A binder for this site had to solve two chemical problems at once. Part of the surface was greasy, built from helix residues with broad nonpolar side chains and a few glycines and alanines between them. Beside it ran a β-strand that offered its backbone for hydrogen bonding and carried acidic side chains, with an arginine on a neighboring strand. Nonpolar groups there needed partners of the right size, and charged groups needed partners of the opposite sign. The target was a NIPSNAP domain-containing protein from a Chloroflexota bacterium, and the binder was a 73-residue miniprotein. Everything said here about structure and binding came from computer prediction, not from measurement.

Target sequence: MAIVHRRTFFGKPGEGDKIIALLKQGEKLFIKFGMKYKARILSDYNSGRTDRIIWEWEVSSLGQLDADMEKAMKDPKAGAEFGAWFGKLTPLITHAEVDNLAVK

Starting binder sequence: EPEFEILKFELPADDDDLRIYVFKFGNYAFITLENPDGSRRGIDFPFAEDLDEDDFEDFREIFERAKAIAFGR

The predicted pose of the binder on its target:
């Protein structure tokens, strides 16, 4: 069974394109730390939610996702690299919402 | 400069068995609400200032926002 781990970023007005670019960089960063998943970045298509950006990962289980994240966070280089990336993301959004969806 | 701390801690919850835990990457937090059956929902919340764990007023605001979003239907 595949699980879609979806993170919906609610961007500040006009920041959508910057968020997309940063998520593309983030995919490479997360892969570097062992979190390699089939991923998609989705943006609005004619629904008026132009700065809402969706990032989806397909994972085999939430337990494996948790284990992968724990391992990545314990890497001695993770603090600096994730910190730099999240520091760039912080000013672009108001919040994000995280959902986990089963593929039927 | 990214000598930031990765902090993991739990916030108090009003509901019985409900767990709220936080992973903090500098000014960016993953806040997860976990029900007793293991189901969960999350919110990421960036704060304007680097918060410390003992600042109950700032964490209370984050907690109330996370609770409102996670329990919002």
């Amino acid at each position: 069974m595949a699980i879609v781990h979806r993170r919906t970023f609610f961007g500040k007005p006009g920041e959508g394109d910057k968020i997309i670019a940063l998520l593309k960089q983030g995919e490479k960063l997360f892969i570097k730390f062992g979190m390699k998943y089939k991923a998609r970045i989705l943006s609005d298509y004619n629904s008026g939610r132009t700065d809402r950006i969706i990032w989806e990962w397909e994972v085999s289980s939430l337990g494996q996702l948790d284990a992968d994240m724990e391992k990545a966070m314990k890497d001695p280089k993770a603090g600096a690299e994730f910190g730099a990336w999240f520091g760039k993301l912080t000013p672009l959004i108001t919040h994000a919402e995280v959902d986990n969806l089963a593929v039927k | 400069e990214p000598e930031f701390e990765i902090l993991k801690f739990e916030l108090p919850a009003d509901d019985d068995d409900l767990r709220i835990y936080v992973f903090k990457f500098g000014n960016y937090a993953f806040i997860t609400l976990e029900n007793p059956d293991g189901s969960r929902r999350g919110i990421d919340f960036p704060f304007a200032e680097d918060l410390d764990e003992d600042d109950f007023e700032d964490f209370r605001e984050i907690f109330e926002r996370a609770k409102a979003i996670a329990f919002g239907r």

On the target, Met73, Phe82, Phe86 and Leu89 made up much of the greasy helical surface, with Gly79 and Gly83 among them. The strand from Thr94 to Asp99 included the acidic Glu97 and Asp99, and Arg7 lay on another strand. In the starting model, the binder's fourth strand paired with the target strand through backbone hydrogen bonds from Gly42 to Val98 and from Asp44 to Ala96. Binder residues Phe4, Phe23, Phe25, Tyr28 and Phe30 covered the greasy part. Each mutant below was compared with the best design so far, called the baseline, and replaced it only if it was predicted to do better.

The first mutant carried two changes on the binder's fourth strand, D44N and F45Y. Asp44 formed a salt bridge with the target's Arg7 and a backbone hydrogen bond to Ala96, while Phe45 only grazed Thr94. Predicted affinity was far lower, and the baseline stayed as it was. The model no longer settled on a believable way of docking, so there were no new contacts to read. Asparagine has no negative charge to offer Arg7, which probably hurt, but the two changes were not separated.

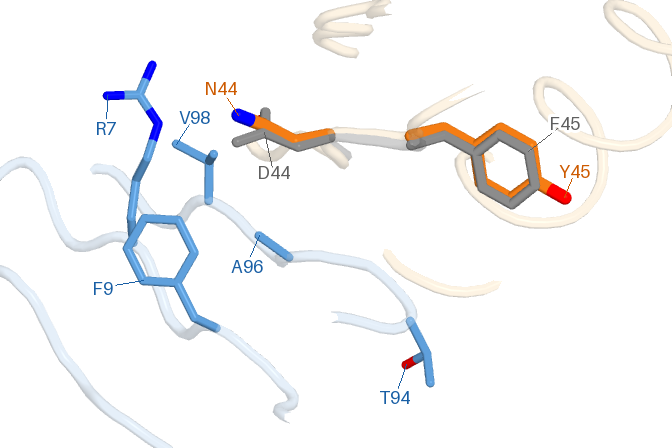
Close-up of D44N and F45Y, with the old side chains in gray, the new ones in orange and the target's Arg7, Phe9, Thr94, Ala96 and Val98 in blue. Each close-up shows one of several predicted models, with close polar atoms joined by dashes; the text counts only contacts that most of the models share.

The next mutant combined N35K, on the third strand, with F47L, in a loop. Asn35 had no steady contact with the target, and Phe47 only brushed Thr90. This mutant outperformed the baseline in silico and became the new one. Neither Lys35 nor Leu47 made a steady contact, though the binder's Ile43 now rested on the target's Glu97 instead of His95. The contacts did not explain the gain, and it could not be assigned to either change.

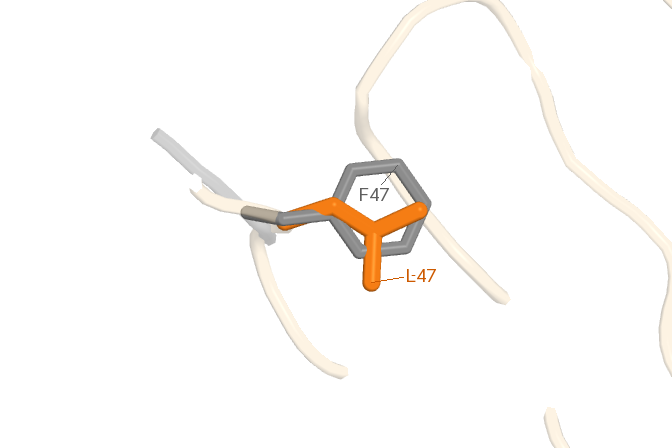
Close-up of F47L, where no target residue was close enough to be drawn.

N27A and R41K were then tried together. Asn27, in a loop, lightly touched the target's Thr90, and Arg41, on the fourth strand, formed salt bridges with Glu97 and Asp99. Predicted binding was about level with the baseline, which was kept. Ala27 still touched Thr90 lightly, and Lys41 kept both salt bridges while also resting against Asp99. The binder's Pro46 lost its contact with Ile93. Lysine has the same positive charge as arginine, which may be why little changed.

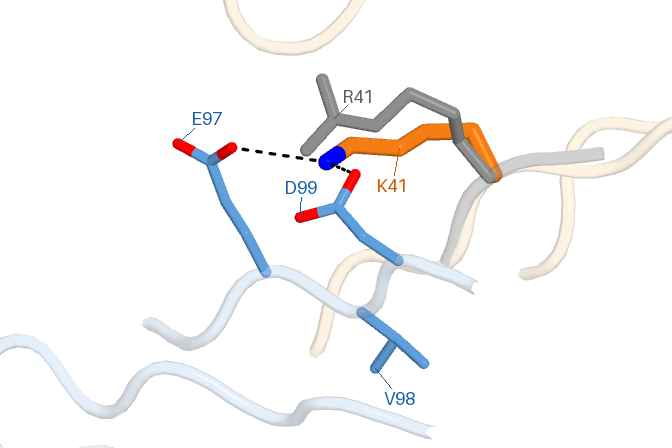
Close-up of R41K, with the target's Glu97, Val98 and Asp99.

The following mutant paired K8E, in a loop, with G42S, on the fourth strand. Lys8 had reached Glu70 in the starting model but had no steady contact in this baseline, and Gly42 held a backbone hydrogen bond to Val98. The mutant was a better predicted binder and was carried forward. Glu8 still touched nothing steadily. Ser42 kept the backbone bond and added side-chain contact with Val98, a plausible source of the gain, since glycine has no side chain to offer. The pair was not split, however, so K8E may have contributed too.

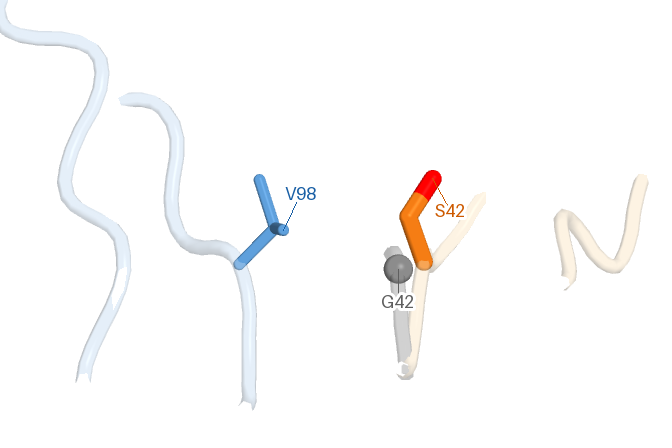
Close-up of G42S, with the target's Val98.

D44K and P46L came next, both on the fourth strand. Asp44 still paired with the target's Arg7 and with the backbone of Ala96, and Pro46 lay against Thr90, Ile93 and Thr94. Predicted affinity fell sharply, and the changes were dropped. No trustworthy docked arrangement emerged. Lysine would have placed a positive charge near the positive Arg7, a likely source of repulsion, though the loss of Pro46 could also have mattered.

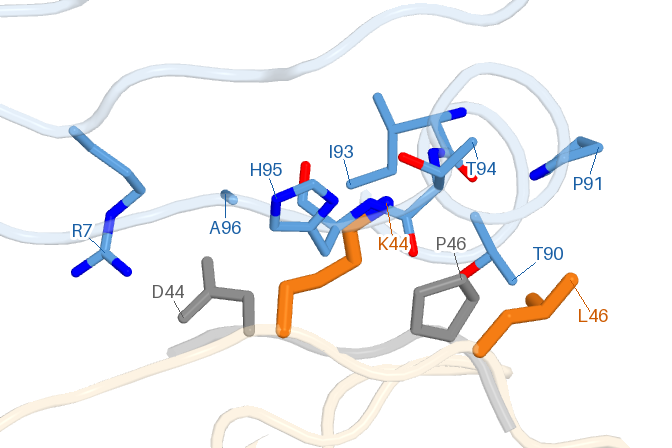
Close-up of P46L and D44K, with the mutant laid onto the earlier design's pose and the target's Arg7, Thr90, Pro91, Ile93, Thr94, His95 and Ala96 drawn.

A gentler change at the same position followed: D44E alone, which kept the negative charge but lengthened the side chain. Asp44's partners were again Arg7 and Ala96. The mutant underperformed the baseline in silico, though not drastically, and was set aside. Glu44 kept the salt bridge and the backbone bond and even gained contact with Val98, while the binder's Pro2 and Phe4 lost contacts with Gly83 and Lys74. Charge was preserved, so the extra length was the likelier problem.

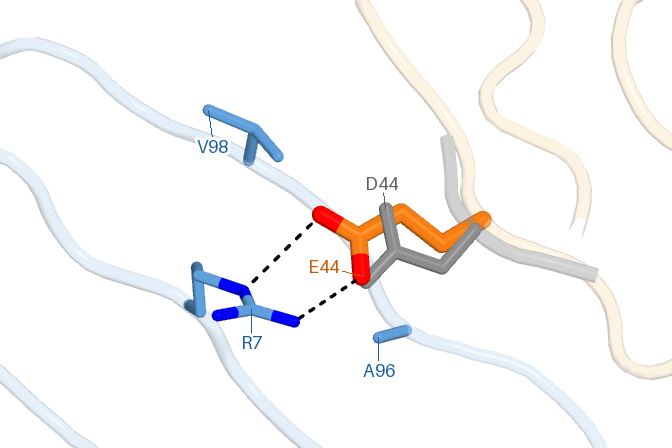
Close-up of D44E, with the target's Arg7, Ala96 and Val98.

F4Y and F45L were tested together. Phe4, in the loop near the binder's start, lay against the target's Met73 and Lys74, and Phe45 lay against His95. Predicted affinity was essentially unchanged, and the baseline remained. Tyr4 kept Met73 but lost Lys74, Leu45 only skimmed Thr94 and His95, and Pro2 came away from Gly83. Tyrosine is still a large aromatic, which may be why it served about as well at position 4.

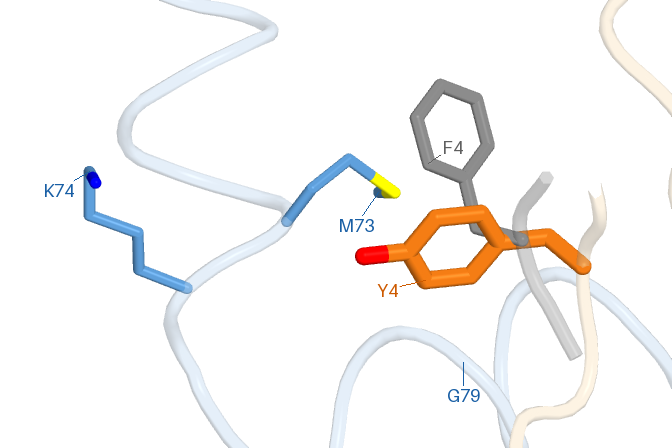
Close-up of F4Y, with the target's Met73, Lys74 and Gly79.

R41L returned to the fourth strand. In the baseline model, Arg41 lay near Val98 and Asp99, with only light contact. Predicted binding was weaker, and arginine stayed. Leu41 had no steady contact, and the binder's Pro2 and Phe4 lost theirs with Gly83, Met73 and Lys74. Leucine has no charge to set against the acidic Glu97 and Asp99, which probably accounted for at least part of the loss.

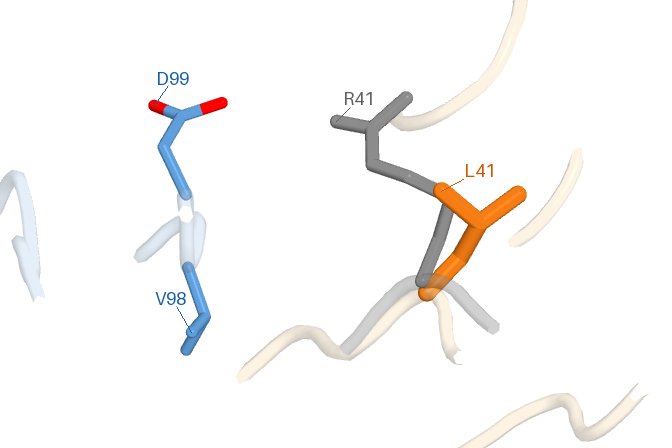
Close-up of R41L, with the target's Val98 and Asp99.

Y28D, on the third strand, was joined by R40M, on the fourth. Tyr28 sat among the target's Phe86, Leu89 and Ile93, and Arg40 formed a salt bridge with Asp66. The mutant was a much poorer predicted binder and was rejected. The model lost any convincing docked position. Putting a charged aspartate against a greasy surface was probably costly, but methionine also removed the charge that had faced Asp66, and the two effects could not be told apart.

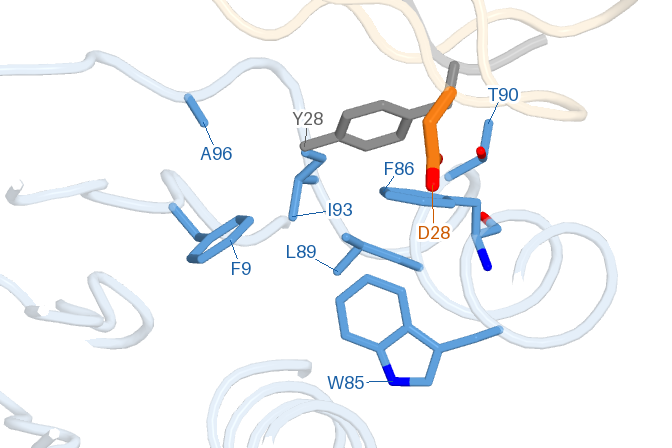
Close-up of Y28D, with the mutant laid onto the earlier design's pose and the target's Phe9, Trp85, Phe86, Leu89, Thr90, Ile93 and Ala96 drawn.

Position 28 was then changed alone, by Y28V, which was nonpolar but much smaller. Tyr28 had the same three partners as before. Predicted affinity dropped a long way, and tyrosine was retained. Val28 touched Phe86 and Thr90 but no longer reached Leu89 or Ile93. The binder's Asn27 gained a hydrogen bond to Thr90, and Phe4 lost Lys74. Valine was probably too small to fill the space that the tyrosine ring had occupied.

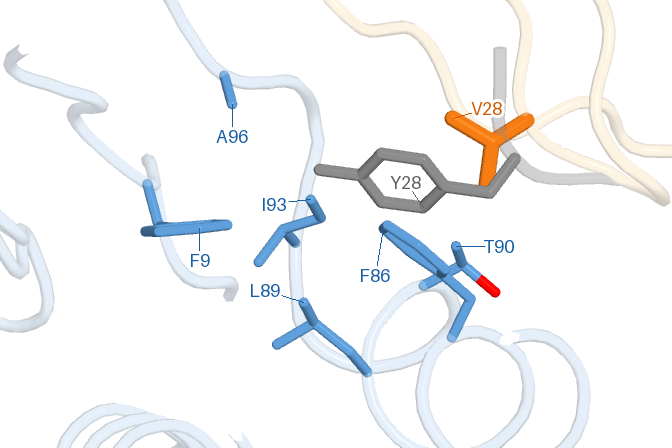
Close-up of Y28V, with the target's Phe9, Phe86, Leu89, Thr90, Ile93 and Ala96.

F45M was a single change on the fourth strand, where Phe45 lay against the target's His95. The mutant and the baseline came out about even, so phenylalanine was kept. Met45 made no steady contact with the target. The lack of any clear penalty suggested that the contact with His95 contributed little to predicted binding.

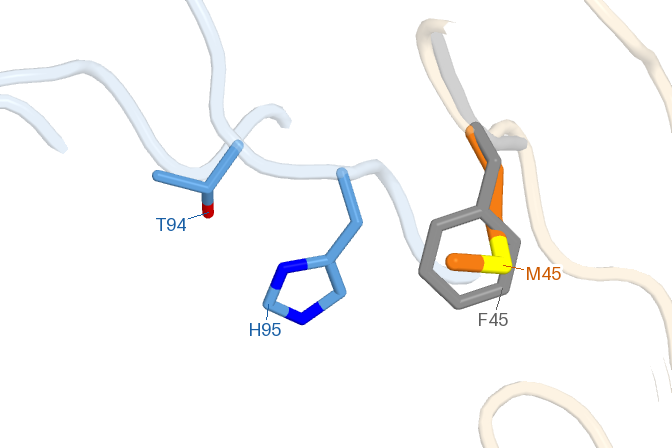
Close-up of F45M, with the target's Thr94 and His95.

I69M moved attention to the binder's helix, where Ile69 rested on both His95 and Glu97 of the target. The mutant was a poorer predicted binder, and the baseline stood. Met69 kept His95 but lost Glu97, and Pro46 lost Ile93. Methionine is nonpolar like isoleucine but longer and unbranched, so a poorer fit in shape was the likely reason.

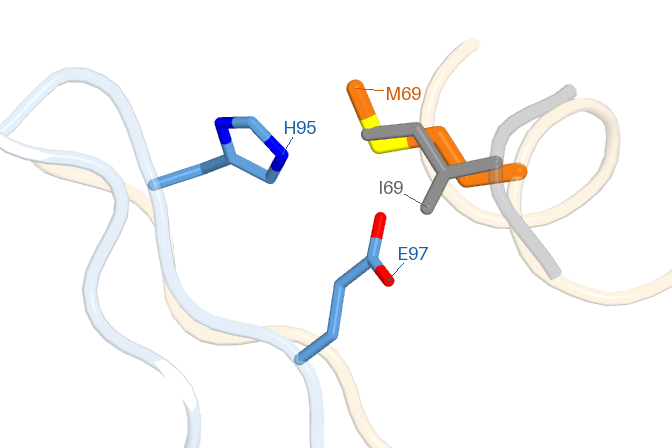
Close-up of I69M, with the target's His95 and Glu97.

I69Y tried a larger, aromatic side chain at the same place, against the same two target residues. It too underperformed in silico, and isoleucine remained. Tyr69 touched Glu97 but not His95, while the binder's Ile43 shifted from Glu97 to His95. The ring was probably too bulky to sit where isoleucine had without disturbing its neighbors.

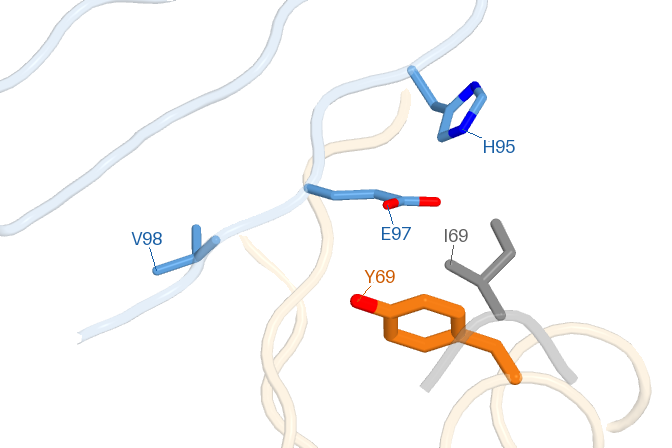
Close-up of I69Y, with the target's His95, Glu97 and Val98.

F4Y reappeared, this time with I43W on the fourth strand. Phe4 touched the target's Met73 and Lys74, and Ile43 lay against Glu97. Predicted affinity was lower, and neither change was kept. Tyr4 reached Met73 and Gly79, and Trp43 still touched Glu97, but Pro2 lost Gly83 and Ile69 lost Glu97. Tryptophan's bulk may have crowded this part of the interface, although the pair left that unproven.

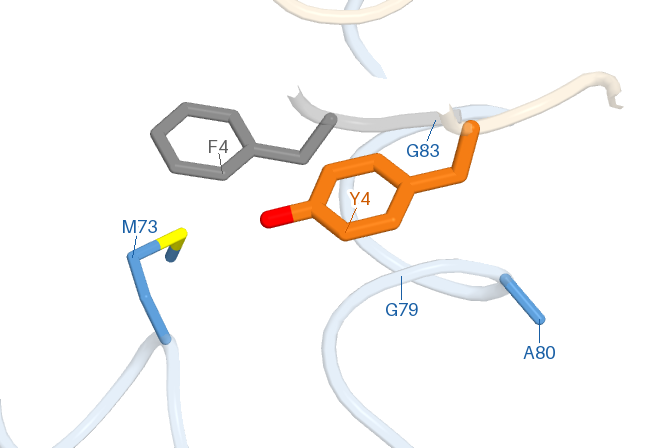
Close-up of F4Y, with the old binder laid onto the new pose and the target's Met73, Gly79, Ala80 and Gly83 drawn.

F30Q, on the third strand, was combined with I69Y, on the helix. Phe30 lay against the target's Arg7 and Phe86, and Ile69 against His95 and Glu97. Predicted binding was weaker, and the baseline was unchanged. Gln30 barely reached Arg7 and lost Phe86, while Tyr69 now touched only His95. Several contacts rearranged around Phe4, Phe25 and Ile43. Polar glutamine was a poor match for Phe86, but I69Y had already done worse alone, so the share owed to F30Q stayed unknown.

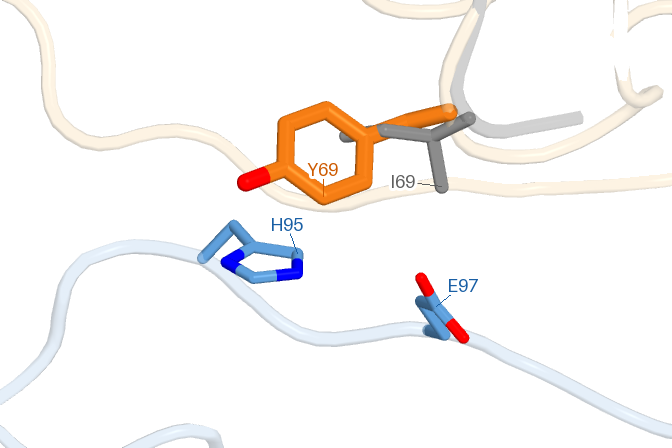
Close-up of I69Y, with the target's His95 and Glu97.

F4M and Y28S were introduced together. Phe4 touched Met73 and Lys74 on the target, and Tyr28 lay against Phe86, Leu89 and Ile93. The result was a far poorer predicted binder, and the changes were discarded. The model gave no dependable docked arrangement. Serine is small and polar, so it probably left the greasy surface around Phe86 poorly covered. The effect of F4M could not be judged from this pair.

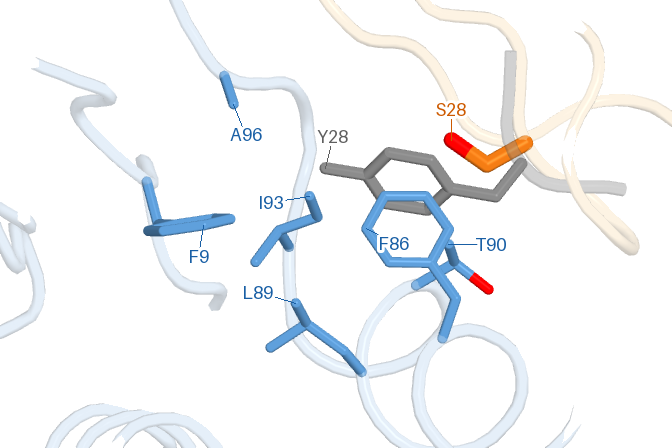
Close-up of Y28S, with the target's Phe9, Phe86, Leu89, Thr90, Ile93 and Ala96.

F25I was a single change on the second strand. Phe25 lay against the target's Met73, Gly79, Phe82, Gly83 and Phe86. The mutant outperformed the baseline in silico and replaced it. Ile25 let go of Met73 but kept the other four contacts, and the binder's Phe4 moved from Lys74 to Phe82. The smaller, still nonpolar side chain probably fit this surface better than the phenylalanine ring.

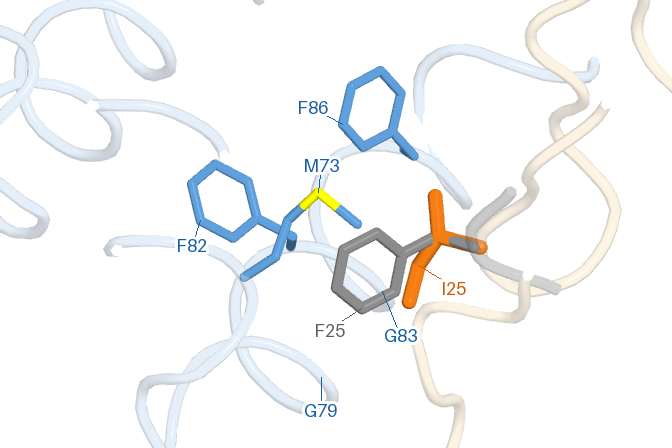
Close-up of F25I, with the target's Met73, Gly79, Phe82, Gly83 and Phe86.

R41W tested a large aromatic on the fourth strand. Arg41 formed salt bridges with the target's Glu97 and Asp99, and its side chain hydrogen-bonded to the backbone of Val98. Predicted affinity was far lower, and arginine was kept. Trp41 made no steady contact, and Ile69 lost Glu97. Tryptophan carries no positive charge for the two acidic residues, which probably explained much of the fall.

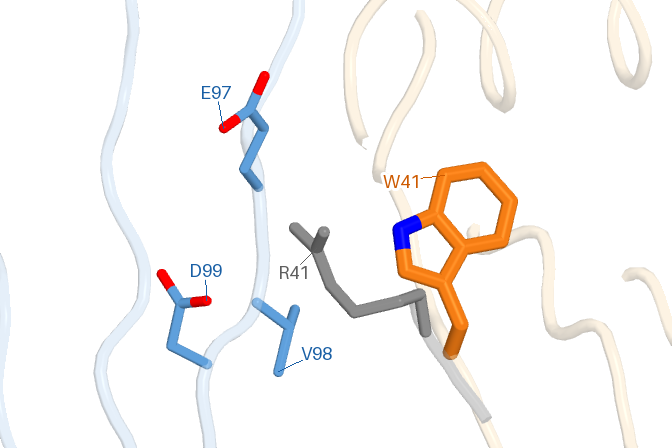
Close-up of R41W, with the target's Glu97, Val98 and Asp99.

The best design was therefore the F25I mutant, which also carried N35K, F47L, K8E and G42S. It was predicted to bind far better than the starting design, and its modelled interface was confident.

Final binder sequence: EPEFEILEFELPADDDDLRIYVFKIGNYAFITLEKPDGSRRSIDFPLAEDLDEDDFEDFREIFERAKAIAFGR

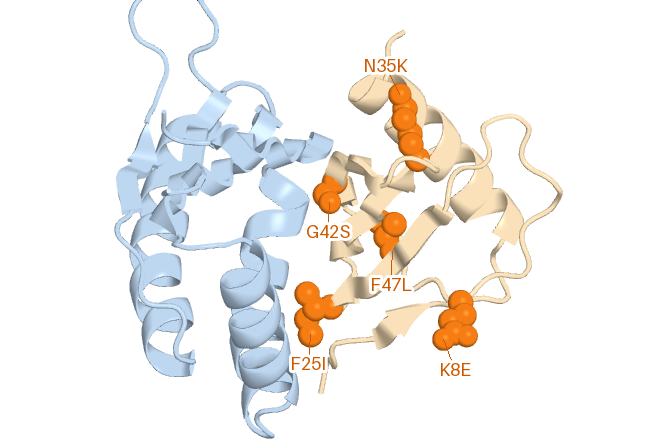
The whole final complex, with the target in pale blue, the binder in pale orange and the side chains that differ from the start as orange spheres.

Taken together, the predictions favored a binder that met the target's strand with matched charges and its helices with well-sized nonpolar groups. On the fourth strand, position 44 wanted a short, negative side chain facing Arg7. Glutamate alone did worse, and the asparagine and lysine mutants did far worse, though each of those carried a second change. Position 41 wanted a positive charge facing Glu97 and Asp99: leucine and tryptophan both lost ground, while lysine held level alongside N27A. Serine at position 42 was favored only as part of a pair with K8E.

Against the greasy surface, position 28 called most clearly for tyrosine. Valine alone was far worse, and so were the mutants with aspartate or serine, each of which had a companion change. Position 25 favored isoleucine over phenylalanine, and position 69 favored isoleucine over both methionine and tyrosine, so bigger was not better at either place. Position 45 was forgiving, since methionine made no clear difference and neither did leucine alongside F4Y. Tyrosine at position 4 was level in one pair and worse in another, which left its own effect open.

Other positions remained less certain. Phe30, Ile43 and Pro46 touched the target in the final model, but each was changed only alongside another residue, and Phe23 was never changed. The benefit of N35K with F47L had no visible explanation in the contacts. For this target, then, the predictions advised against removing or reversing the charges at positions 41 and 44, against small or charged residues at position 28, and against extra bulk at position 69.